# Side-chain swaps in a nanobody against a Microctonus BTB domain-containing protein

Target, a BTB domain-containing protein from Microctonus: MIVIDEKEIPVHKIILAAYSPVFLAMFKAGMTESTNKRIVVADIEVDIMEKVVEFMYTGTINPVFEYDVLLSILKVADKYEIKDLKGLCEEKLSEKITIENVFEILEKNSLYGGPLLTKSVLYFMVKNKSSIIELEDFKDFYRRKPELLSDFFIYSIAADKGNL

Starting nanobody, numbered sequentially: QVQLVETGGGLVQAGGSLRLSCAASGNILSTNSVGWFRQAPGKQRELVAAILRNGKIAYADSVKGRFTISRDNTKGSVYLQMNSLKPEDTAVYYCAAGRLNGNEDSLTYWGRGTQVTVSS

Predicted starting complex, target first:
């Protein structure tokens, strides 16, 4: 049982442990027979955790989820080290990158993403560089987190020279 | 109406082995998640081993390394090989199939159960 804000999500411990080294370690370290039925979780929305639990039982996620739902799932997958889910979220997010969401995806990817999504964001930005450099969101992002744009600049120069 | 049938239960000495089988008509066990549950007297029913539709296998810590779940897709049967049995393994064992989730309400197919008794 996972508990979020007094709401309960039924789940088997053995399924959690099979997918998550973090949950496995929690069961081994903090479990007694009297307390082993409940896991209290904070900072995660109930509906996001329900989607993560559904993945554990089915092996898939709903392909119609929007990018913001996928980012929320990705954060949970990173926190609990659910590698299969993290990879699947990166794959689905890569398909949903737009001019309107790319900077949010770039920032969130730096926090809890991985190499697949990193490559996809970079490719998208370089391919759309003429549009991207004119956006106010680009100027704002450049001021806040210029370190996340280094590869964009490098690969944009290489693409202009025909080297990549 | 579809029934799951468990076989292979019985009385065994501690340290012994048993192999439980779960059979069903059609392709029910090959197209669904399948779980082995057990219920000892006075205890809640617990999931001890599962094989999910995507092939993921999970075991309870109390049986890991001793129990092995397997699926024979050609026969449509699921097995639980139980080695190094302990008196604590004494329970009625149930096979169940369907969309396994935390509520177990979506497990559409259940067997009647088979008794496993481990004497010390």
């Amino acid at each position: 049982m996972i508990v979020i804000d007094e709401k309960e999500i039924p789940v088997h411990k053995i399924i959690l442990a099979a997918y998550s080294p973090v949950f496995l370690a929690m069961f081994k370290a903090g479990m007694t027979e009297s307390t082993n039925k409940r896991i209290v979780v904070a900072d995660i929305e109930v509906d996001i955790m329900e989607k993560v639990v559904e993945f554990m039982y089915t092996g898939t996620i709903n392909p119609v989820f929007e990018y913001d739902v996928l980012l929320s799932i990705l954060k949970v997958a990173d926190k609990y080290e659910i590698k299969d889910l993290k990879g699947l979220c990166e794959e689905k997010l890569s398909e949903k990158i737009t001019i309107e969401n790319v900077f949010e995806i770039l920032e969130k990817n730096s926090l809890y993403g991985g190499p697949l999504l990193t490559k996809s964001v970079l490719y998208f930005m370089v391919k759309n560089k003429s549009s991207i450099i004119e956006l106010e969101d680009f100027k704002d992002f450049y001021r806040r987190k210029p370190e996340l744009l280094s590869d964009f600049f490098i690969y944009s120069i290489a693409a202009d020279k025909g080297n990549l | 109406q579809v029934q799951l049938v468990e076989t292979g239960g019985g009385l065994v000495q501690a340290g012994g082995s048993l192999r439980l089988s779960c059979a069903a008509s059609g392709n029910i066990l090959s197209t669904n998640s399948v779980g082995w549950f057990r219920q000892a007297p006075g205890k809640q029913r617990e999931l001890v081993a599962a094989i999910l539709r995507n092939g993921k296998i999970a075991y309870a810590d109390s049986v890991k390394g001793r129990f092995t779940i397997s699926r024979d897709n050609t026969k449509g049967s699921v097995y639980l090989q139980m080695n190094s049995l302990k008196p604590e393994d004494t329970a009625v064992y149930y096979c169940a199939a369907g969309r396994l989730n935390g509520n177990e309400d979506s497990l559409t197919y259940w067997g009647r159960g088979t008794q496993v008794t481990v004497s010390s």

All structures and binding effects described here were computed, not measured.

## p.Ser33Ala, p.Arg53Trp and p.Asn101Phe

The first variant changed one residue in each of the nanobody's binding loops, CDR1, CDR2 and CDR3. The starting design had no reliable pose, so the old residues had no assignable contacts. The swaps were predicted to impair binding. The more hydrophobic variant also lacked a dependable pose, leaving no contacts to explain the decline, and was dropped.

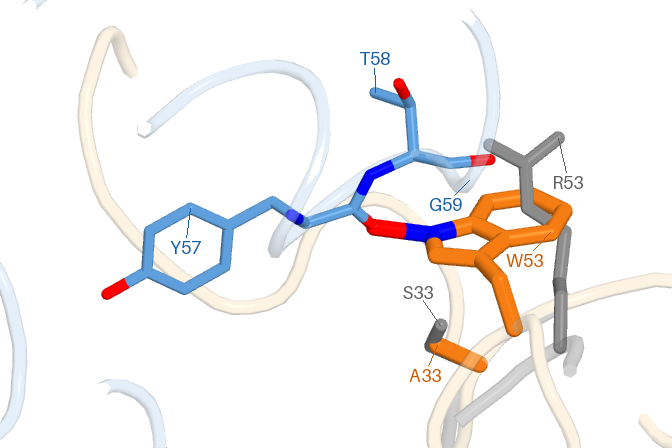
p.Arg53Trp and p.Ser33Ala near target Tyr57, Thr58 and Gly59, with the old binder laid onto the new pose (old side chains gray, new orange, target residues blue). Only one of the repeated predictions is pictured each time, with dashes for its possible hydrogen bonds; the discussion ignores those that don't recur across predictions.

## p.Ser33Asn and p.Asn54Arg

Ser33 in CDR1 and Asn54 in CDR2 likewise had no known partners. Replacing them was predicted to improve binding, and this variant became the parent sequence.

A defined pose emerged. Asn33 hydrogen-bonded to the backbone of target Tyr57, while Arg54 lay against target Tyr19, Phe55, Gly59 and Asp84 and hydrogen-bonded to the Gly59 backbone. Longer polar side chains probably brought these groups within reach, though neither swap was tested alone.

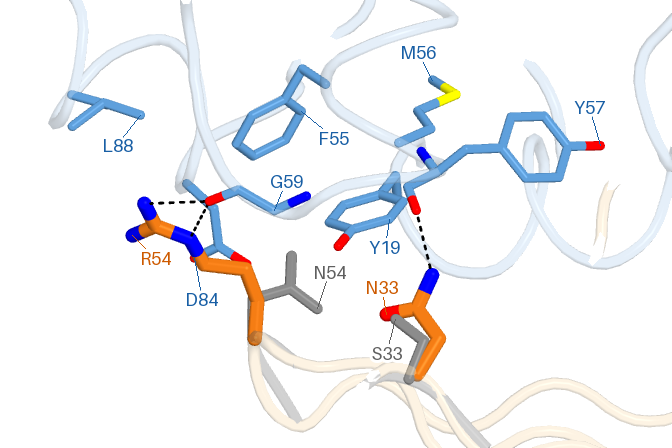
p.Asn54Arg and p.Ser33Asn near target Tyr19, Tyr57, Gly59 and Asp84, with the old binder laid onto the new pose.

## p.Asn33Val, p.Arg99Met and p.Leu100Phe

Asn33 held its bond to the target's Tyr57 backbone. In CDR3, Arg99 formed a salt bridge with target Glu54, and Leu100 grazed target His12 and Tyr57. The variant came out far behind in the prediction, with no credible pose. Removing the hydrogen bond and salt bridge together may have been too costly.

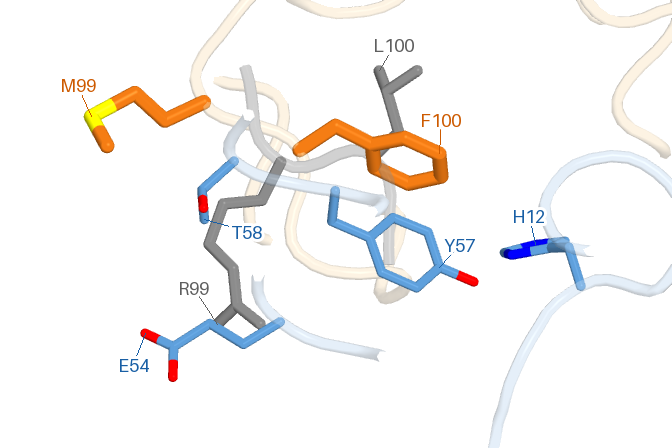
p.Leu100Phe and p.Arg99Met with target His12, Glu54, Tyr57 and Thr58.

## p.Leu52Phe and p.Asn101Ile

Leu52 in CDR2 rested against target Ile15 and Tyr19, and Asn101 against target Tyr57. These swaps were expected to hurt badly. No reliable pose remained. A rigid ring may have fitted poorly where leucine had sat, but the CDR3 swap could equally have been responsible.

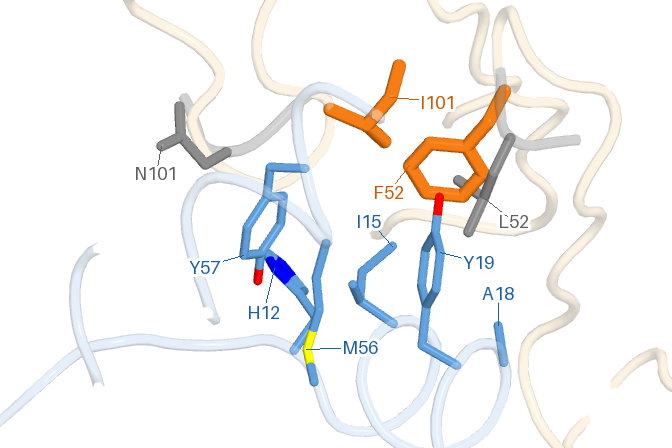
p.Leu52Phe and p.Asn101Ile with target His12, Ile15, Tyr19 and Tyr57.

## p.Arg53Ser and p.Arg54Val

These neighboring CDR2 arginines hydrogen-bonded to the target backbone, Arg53 at Thr58 and Arg54 at Gly59, and Arg54 also spanned target Tyr19, Phe55 and Asp84. Exchanging both was predicted to diminish binding sharply. The variant could not be placed with confidence, plausibly because short side chains could not cover the same distance.

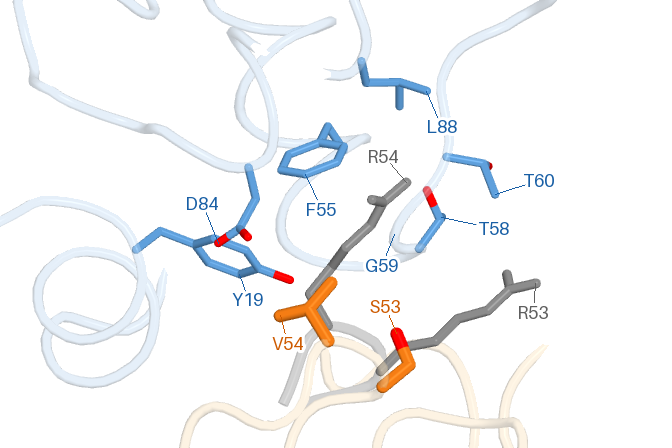
p.Arg54Val and p.Arg53Ser with target Tyr19, Phe55, Thr58, Gly59 and Asp84.

## p.Ala58Val, p.Arg99Lys and p.Leu100Trp

Ala58 in CDR2 sat against target Ile14, Arg99 paired with target Glu54, and Leu100 brushed target His12 and Tyr57. The combination was predicted to be very harmful, and the pose became uncertain. Since lysine preserved the positive charge, added bulk at binder position 58 or 100 was a reasonable suspect.

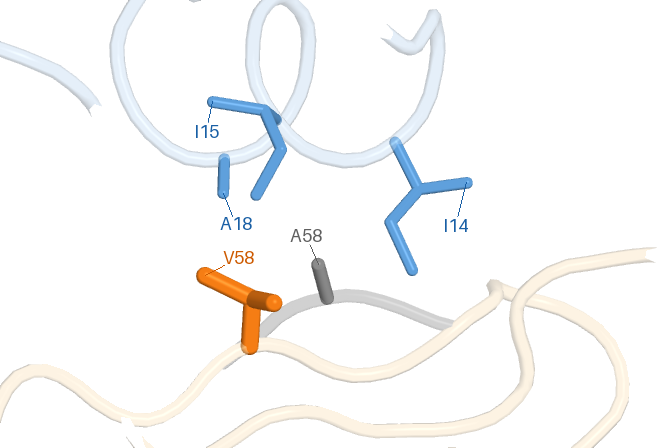
p.Ala58Val with target Ile14, Ile15 and Ala18.

## p.Arg54Met, p.Lys56His and p.Ile57Phe

All three swaps fell in CDR2, where Arg54 bonded to the target's Gly59 backbone. Lys56 lay along target Ala18 and Tyr19 and formed a salt bridge with Asp84, while binder Ile57 only skimmed Ala18. The variant was predicted to be harmless but offered no gain, so the parent sequence stayed.

Met54 lost the hydrogen bond yet still covered target Tyr19, Gly59 and Asp84. His56 kept the packing and hydrogen-bonded to Asp84 and the Ala18 backbone, and Phe57 remained peripheral. Reach apparently mattered more than a full positive charge at binder positions 54 and 56.

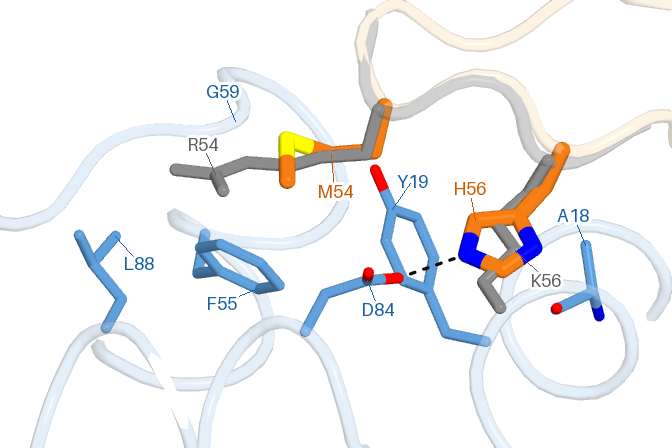
p.Arg54Met and p.Lys56His with target Ala18, Tyr19, Gly59 and Asp84.

## p.Lys56Phe, p.Ile57Pro and p.Arg99Tyr

Lys56 and Arg99 formed salt bridges with target Asp84 and Glu54, respectively, and binder Ile57 lightly touched target Ala18. In the prediction, this variant came out well behind and had no trustworthy pose. Unlike histidine, phenylalanine could offer Asp84 no hydrogen bond, and proline may also have distorted CDR2.

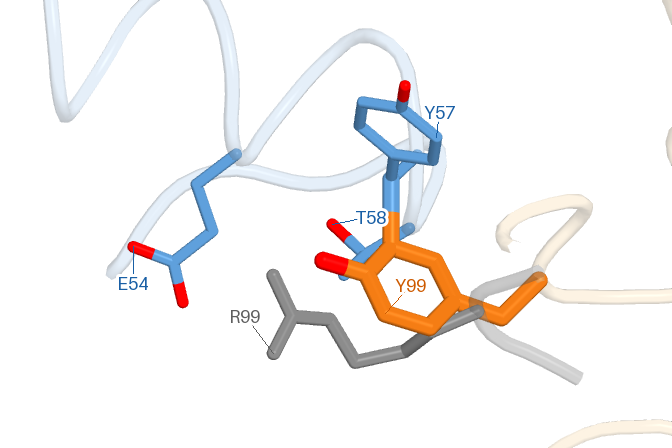
p.Arg99Tyr with target Glu54, Tyr57 and Thr58.

## p.Arg53Val and p.Arg99Pro

Arg53 bonded to the backbone of target Thr58, and Arg99 paired with target Glu54. Swapping both was predicted to leave binding about the same, and the parent sequence was retained.

Val53 made only glancing contact with target Thr58 and Gly59, as did Pro99 with target Tyr57. Both arginines therefore seemed dispensable, which shifted suspicion in earlier variants toward the accompanying swaps.

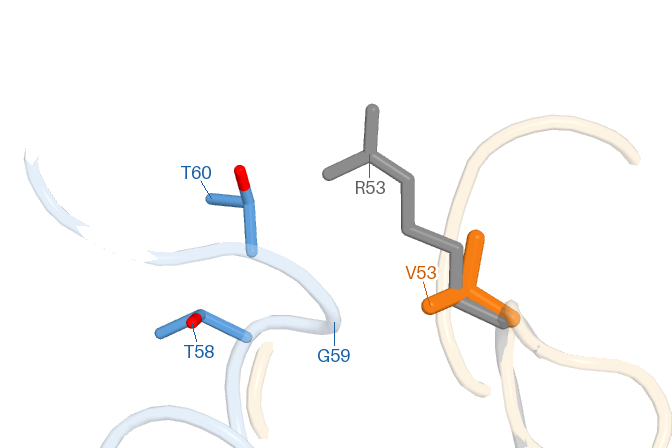
p.Arg53Val with target Thr58, Gly59 and Thr60.

## p.Asn33Met, p.Lys56Arg and p.Arg99Gln

The old residues all made polar contacts with the target: Asn33 with the Tyr57 backbone, Lys56 with Asp84 and Arg99 with Glu54. The swaps were expected to hurt.

Met33 merely brushed target Ile15, and Gln99 found no steady partner. Arg56 kept the salt bridge and the contact with target Tyr19, but no longer packed against Ala18. Nearby, binder Arg53 lost its hydrogen bond and Asn101 its packing, although Leu100 settled against target His12 and Tyr57. Loss of the Asn33 bond was one plausible cause.

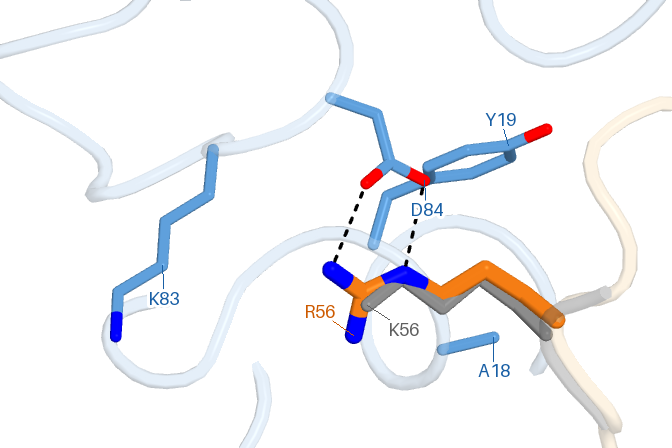
p.Lys56Arg with target Ala18, Tyr19, Lys83 and Asp84.

## p.Asn101Leu, p.Gly102Asp and p.Asn103Phe

In this stretch of CDR3, Asn101 leaned on target Tyr57, while Gly102 and Asn103 had no lasting contacts. The variant was predicted to boost binding and became the new parent sequence.

All three new residues engaged target His12: Leu101 packed against it, Asp102 hydrogen-bonded to it, and Phe103 covered it together with Pro10 and Val11. Binder Lys56 gained a bond to the target's Ala18 backbone and Leu100 packed against Tyr57, while Leu52 and Arg54 lost some packing. Recruiting this target loop, with nonpolar surface and a partner for its histidine, probably explained the gain.

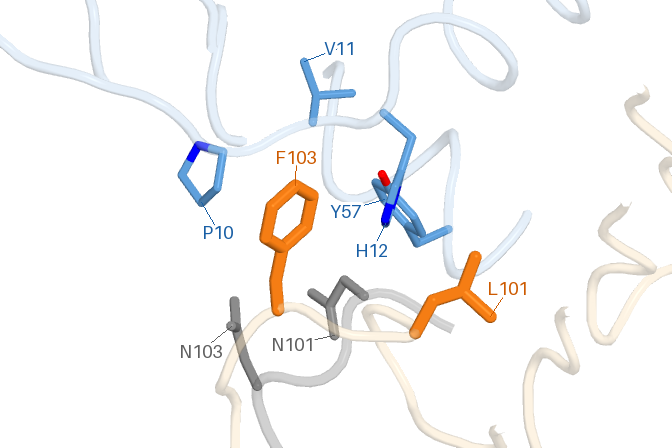
p.Asn101Leu and p.Asn103Phe with target Pro10, Val11, His12 and Tyr57.

## p.Leu52Met and p.Ala58Pro

Leu52 contacted target Ile15, and Ala58 nestled against target Ile14 and Ile15. The pair was predicted to impair binding severely. No dependable pose was found. Proline may have strained the binder backbone, or methionine may have matched this helical surface less well than leucine.

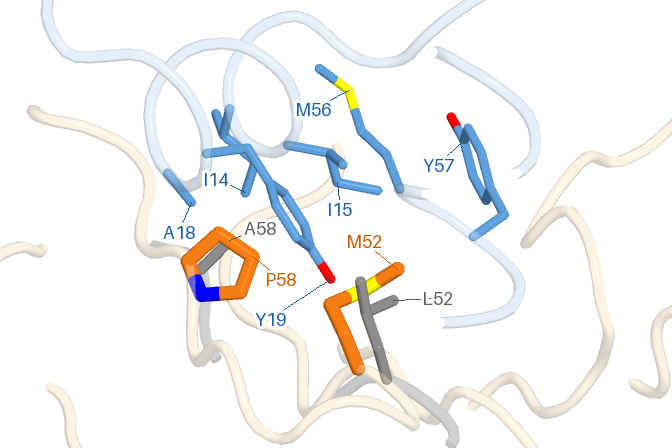
p.Leu52Met and p.Ala58Pro with target Ile14, Ile15, Ala18 and Tyr19.

## p.Thr31Ile, p.Arg53Ala and p.Arg99Leu

Thr31 in CDR1 had no steady partner, Arg53 bonded to the target's Thr58 backbone, and Arg99 by now only grazed target Tyr57. This variant came out behind in the prediction.

Neither Ile31 nor Ala53 held a contact. Leu99 packed against target Tyr57, but Leu100 stopped doing so. At target His12, Leu101 traded its packing for a backbone hydrogen bond, and Asp102 lost its bond. A shift in CDR3 may have outweighed the new contacts.

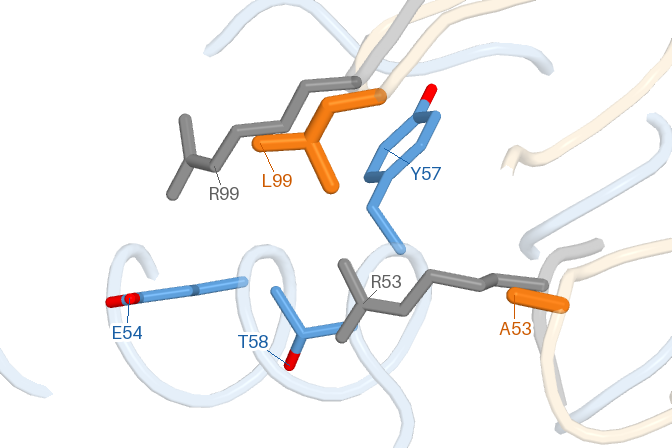
p.Arg99Leu and p.Arg53Ala with target Glu54, Tyr57 and Thr58.

## p.Ala58Ile, p.Arg99Tyr and p.Leu100His

Ala58 fitted against target Ile14 and Ile15, while target Tyr57 was touched lightly by Arg99 and more fully by Leu100. The prediction marked these swaps as very harmful, and no reliable pose survived. Every variant that enlarged Ala58 had fared badly, suggesting limited room, although each also carried other swaps.

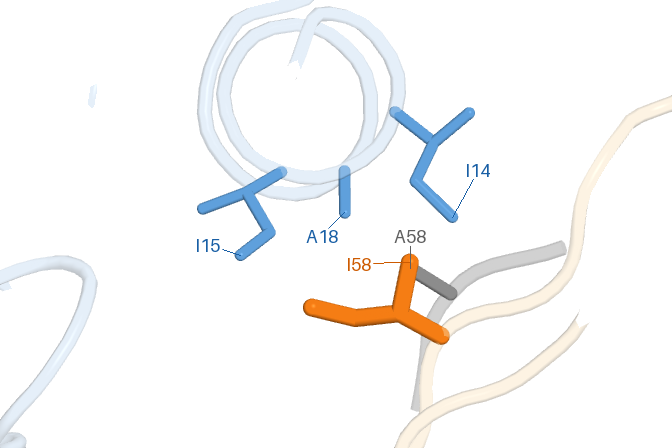
p.Ala58Ile with target Ile14, Ile15 and Ala18.

## p.Arg53Ala, p.Arg99Leu and p.Leu100Tyr

Arg53 bonded to the backbone of target Thr58, Arg99 skimmed target Tyr57, and Leu100 packed against that tyrosine. The swaps were predicted to be helpful and were carried into the parent sequence.

Ala53 made no steady contact, but Leu99 lay against target Tyr57 and Thr58, and Tyr100 against Tyr57. Binder Leu52 regained target Tyr19, and Arg54 packed against Gly59. The same swaps at 53 and 99 had fallen behind alongside p.Thr31Ile, so the difference lay in adding Tyr100, keeping Thr31, or both. Leucine and tyrosine together may have covered the target's ring more effectively.

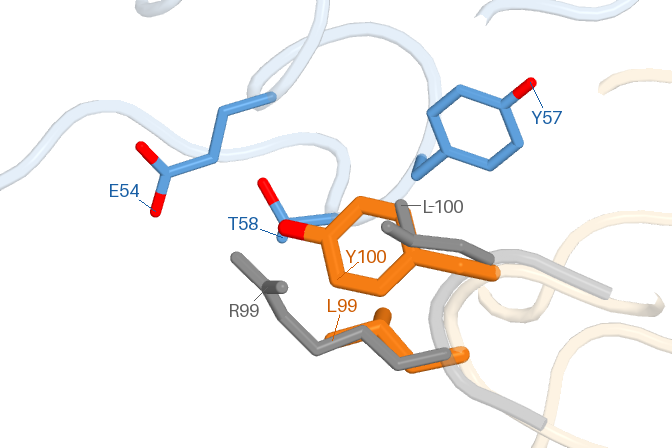
p.Leu100Tyr and p.Arg99Leu with target Glu54, Tyr57 and Thr58.

## p.Leu99Asp and p.Asp102Asn

Leu99 covered target Tyr57 and Thr58, and Asp102 hydrogen-bonded to target His12. Changing them was predicted to diminish binding.

Asp99 scarcely reached target Tyr57, and Asn102 had no stable partner. Leu101 exchanged its packing on target His12 for a backbone hydrogen bond, and Phe103 slipped off target Pro10 and Val11. Aspartate probably suited the histidine better than the aromatic surface near acidic Glu54.

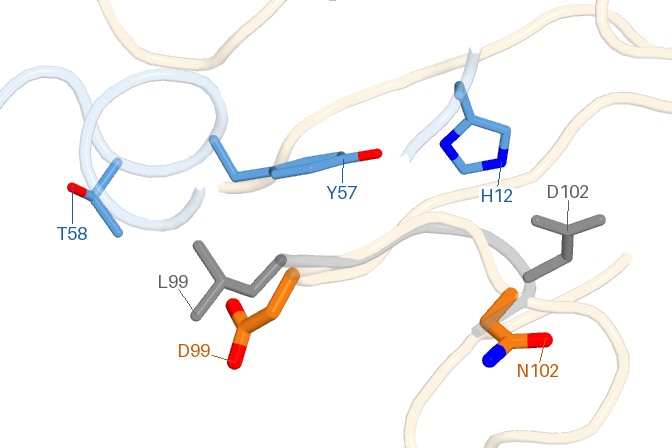
p.Leu99Asp and p.Asp102Asn with target His12, Tyr57 and Thr58.

## p.Tyr59Ile, p.Tyr100Asn and p.Phe103Asn

Binder Tyr59 in CDR2 brushed target Ile14, Tyr100 rested on target Tyr57, and Phe103 covered target Pro10, Val11 and His12. This variant was expected to hurt greatly and had no convincing pose. Small polar side chains probably could not replace the packing surface of the CDR3 rings.

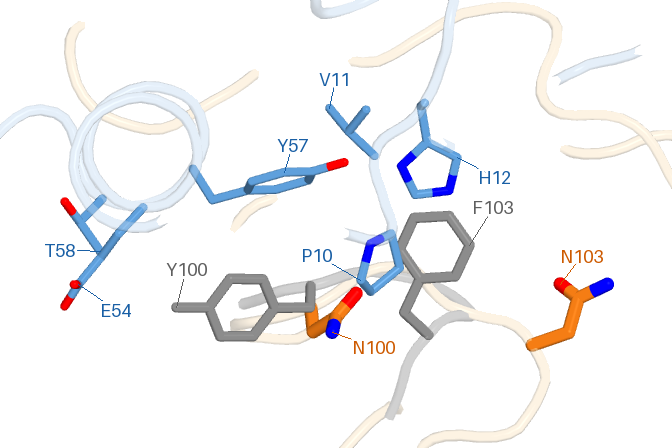
p.Phe103Asn and p.Tyr100Asn near target Pro10, Val11, His12 and Tyr57, with the variant laid onto the earlier design's pose.

## The final design

The best design carried p.Ser33Asn, p.Arg53Ala, p.Asn54Arg, p.Arg99Leu, p.Leu100Tyr, p.Asn101Leu, p.Gly102Asp and p.Asn103Phe. It came out far ahead of the start in the prediction, although confidence in its modelled interface was only moderate.

Final nanobody: QVQLVETGGGLVQAGGSLRLSCAASGNILSTNNVGWFRQAPGKQRELVAAILARGKIAYADSVKGRFTISRDNTKGSVYLQMNSLKPEDTAVYYCAAGLYLDFEDSLTYWGRGTQVTVSS

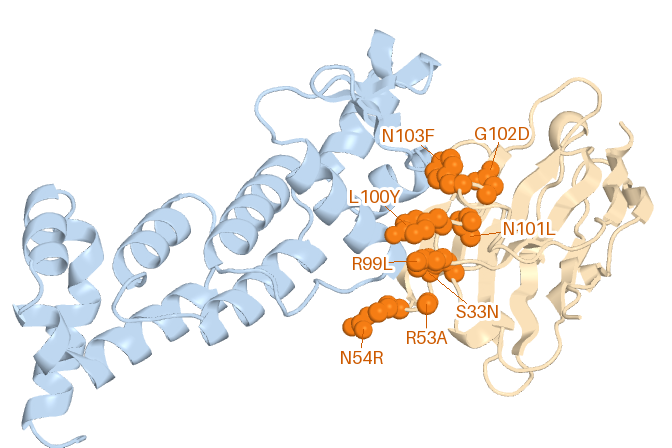
The whole final complex, with the target pale blue, the binder pale orange and side chains that differ from the start as orange spheres.

## What the target wanted from a binder

In CDR3, the predictions favored nonpolar and aromatic packing around a polar contact. Binder Leu99 and Tyr100 covered target Tyr57, while Leu101 and Phe103 packed against the target's Pro10–His12 loop and Asp102 hydrogen-bonded to His12.

Elsewhere, they favored a hydrogen-bonding Asn33 for the target's Tyr57 backbone, a long side chain such as arginine or methionine at binder position 54 beside target Gly59, and lysine or histidine at 56 for target Ala18 and Asp84. Binder Leu52 and the small Ala58 suited the helical patch of target Ile14, Ile15 and Tyr19. The unchanged framework also contributed, with Leu47 against target His12 and Ile14, and Gln44 hydrogen-bonded to target Lys37. Arginine was unnecessary at binder positions 53 and 99.

The predictions disfavored enlarging binder Ala58, replacing Leu52, placing nonpolar residues at 33, shortening 54, and putting small polar residues at the CDR3 packing positions. Bulk alone was no guide at 100, where phenylalanine, tryptophan and histidine all appeared in poor variants. Because every variant combined swaps, these preferences remained inferences about individual positions.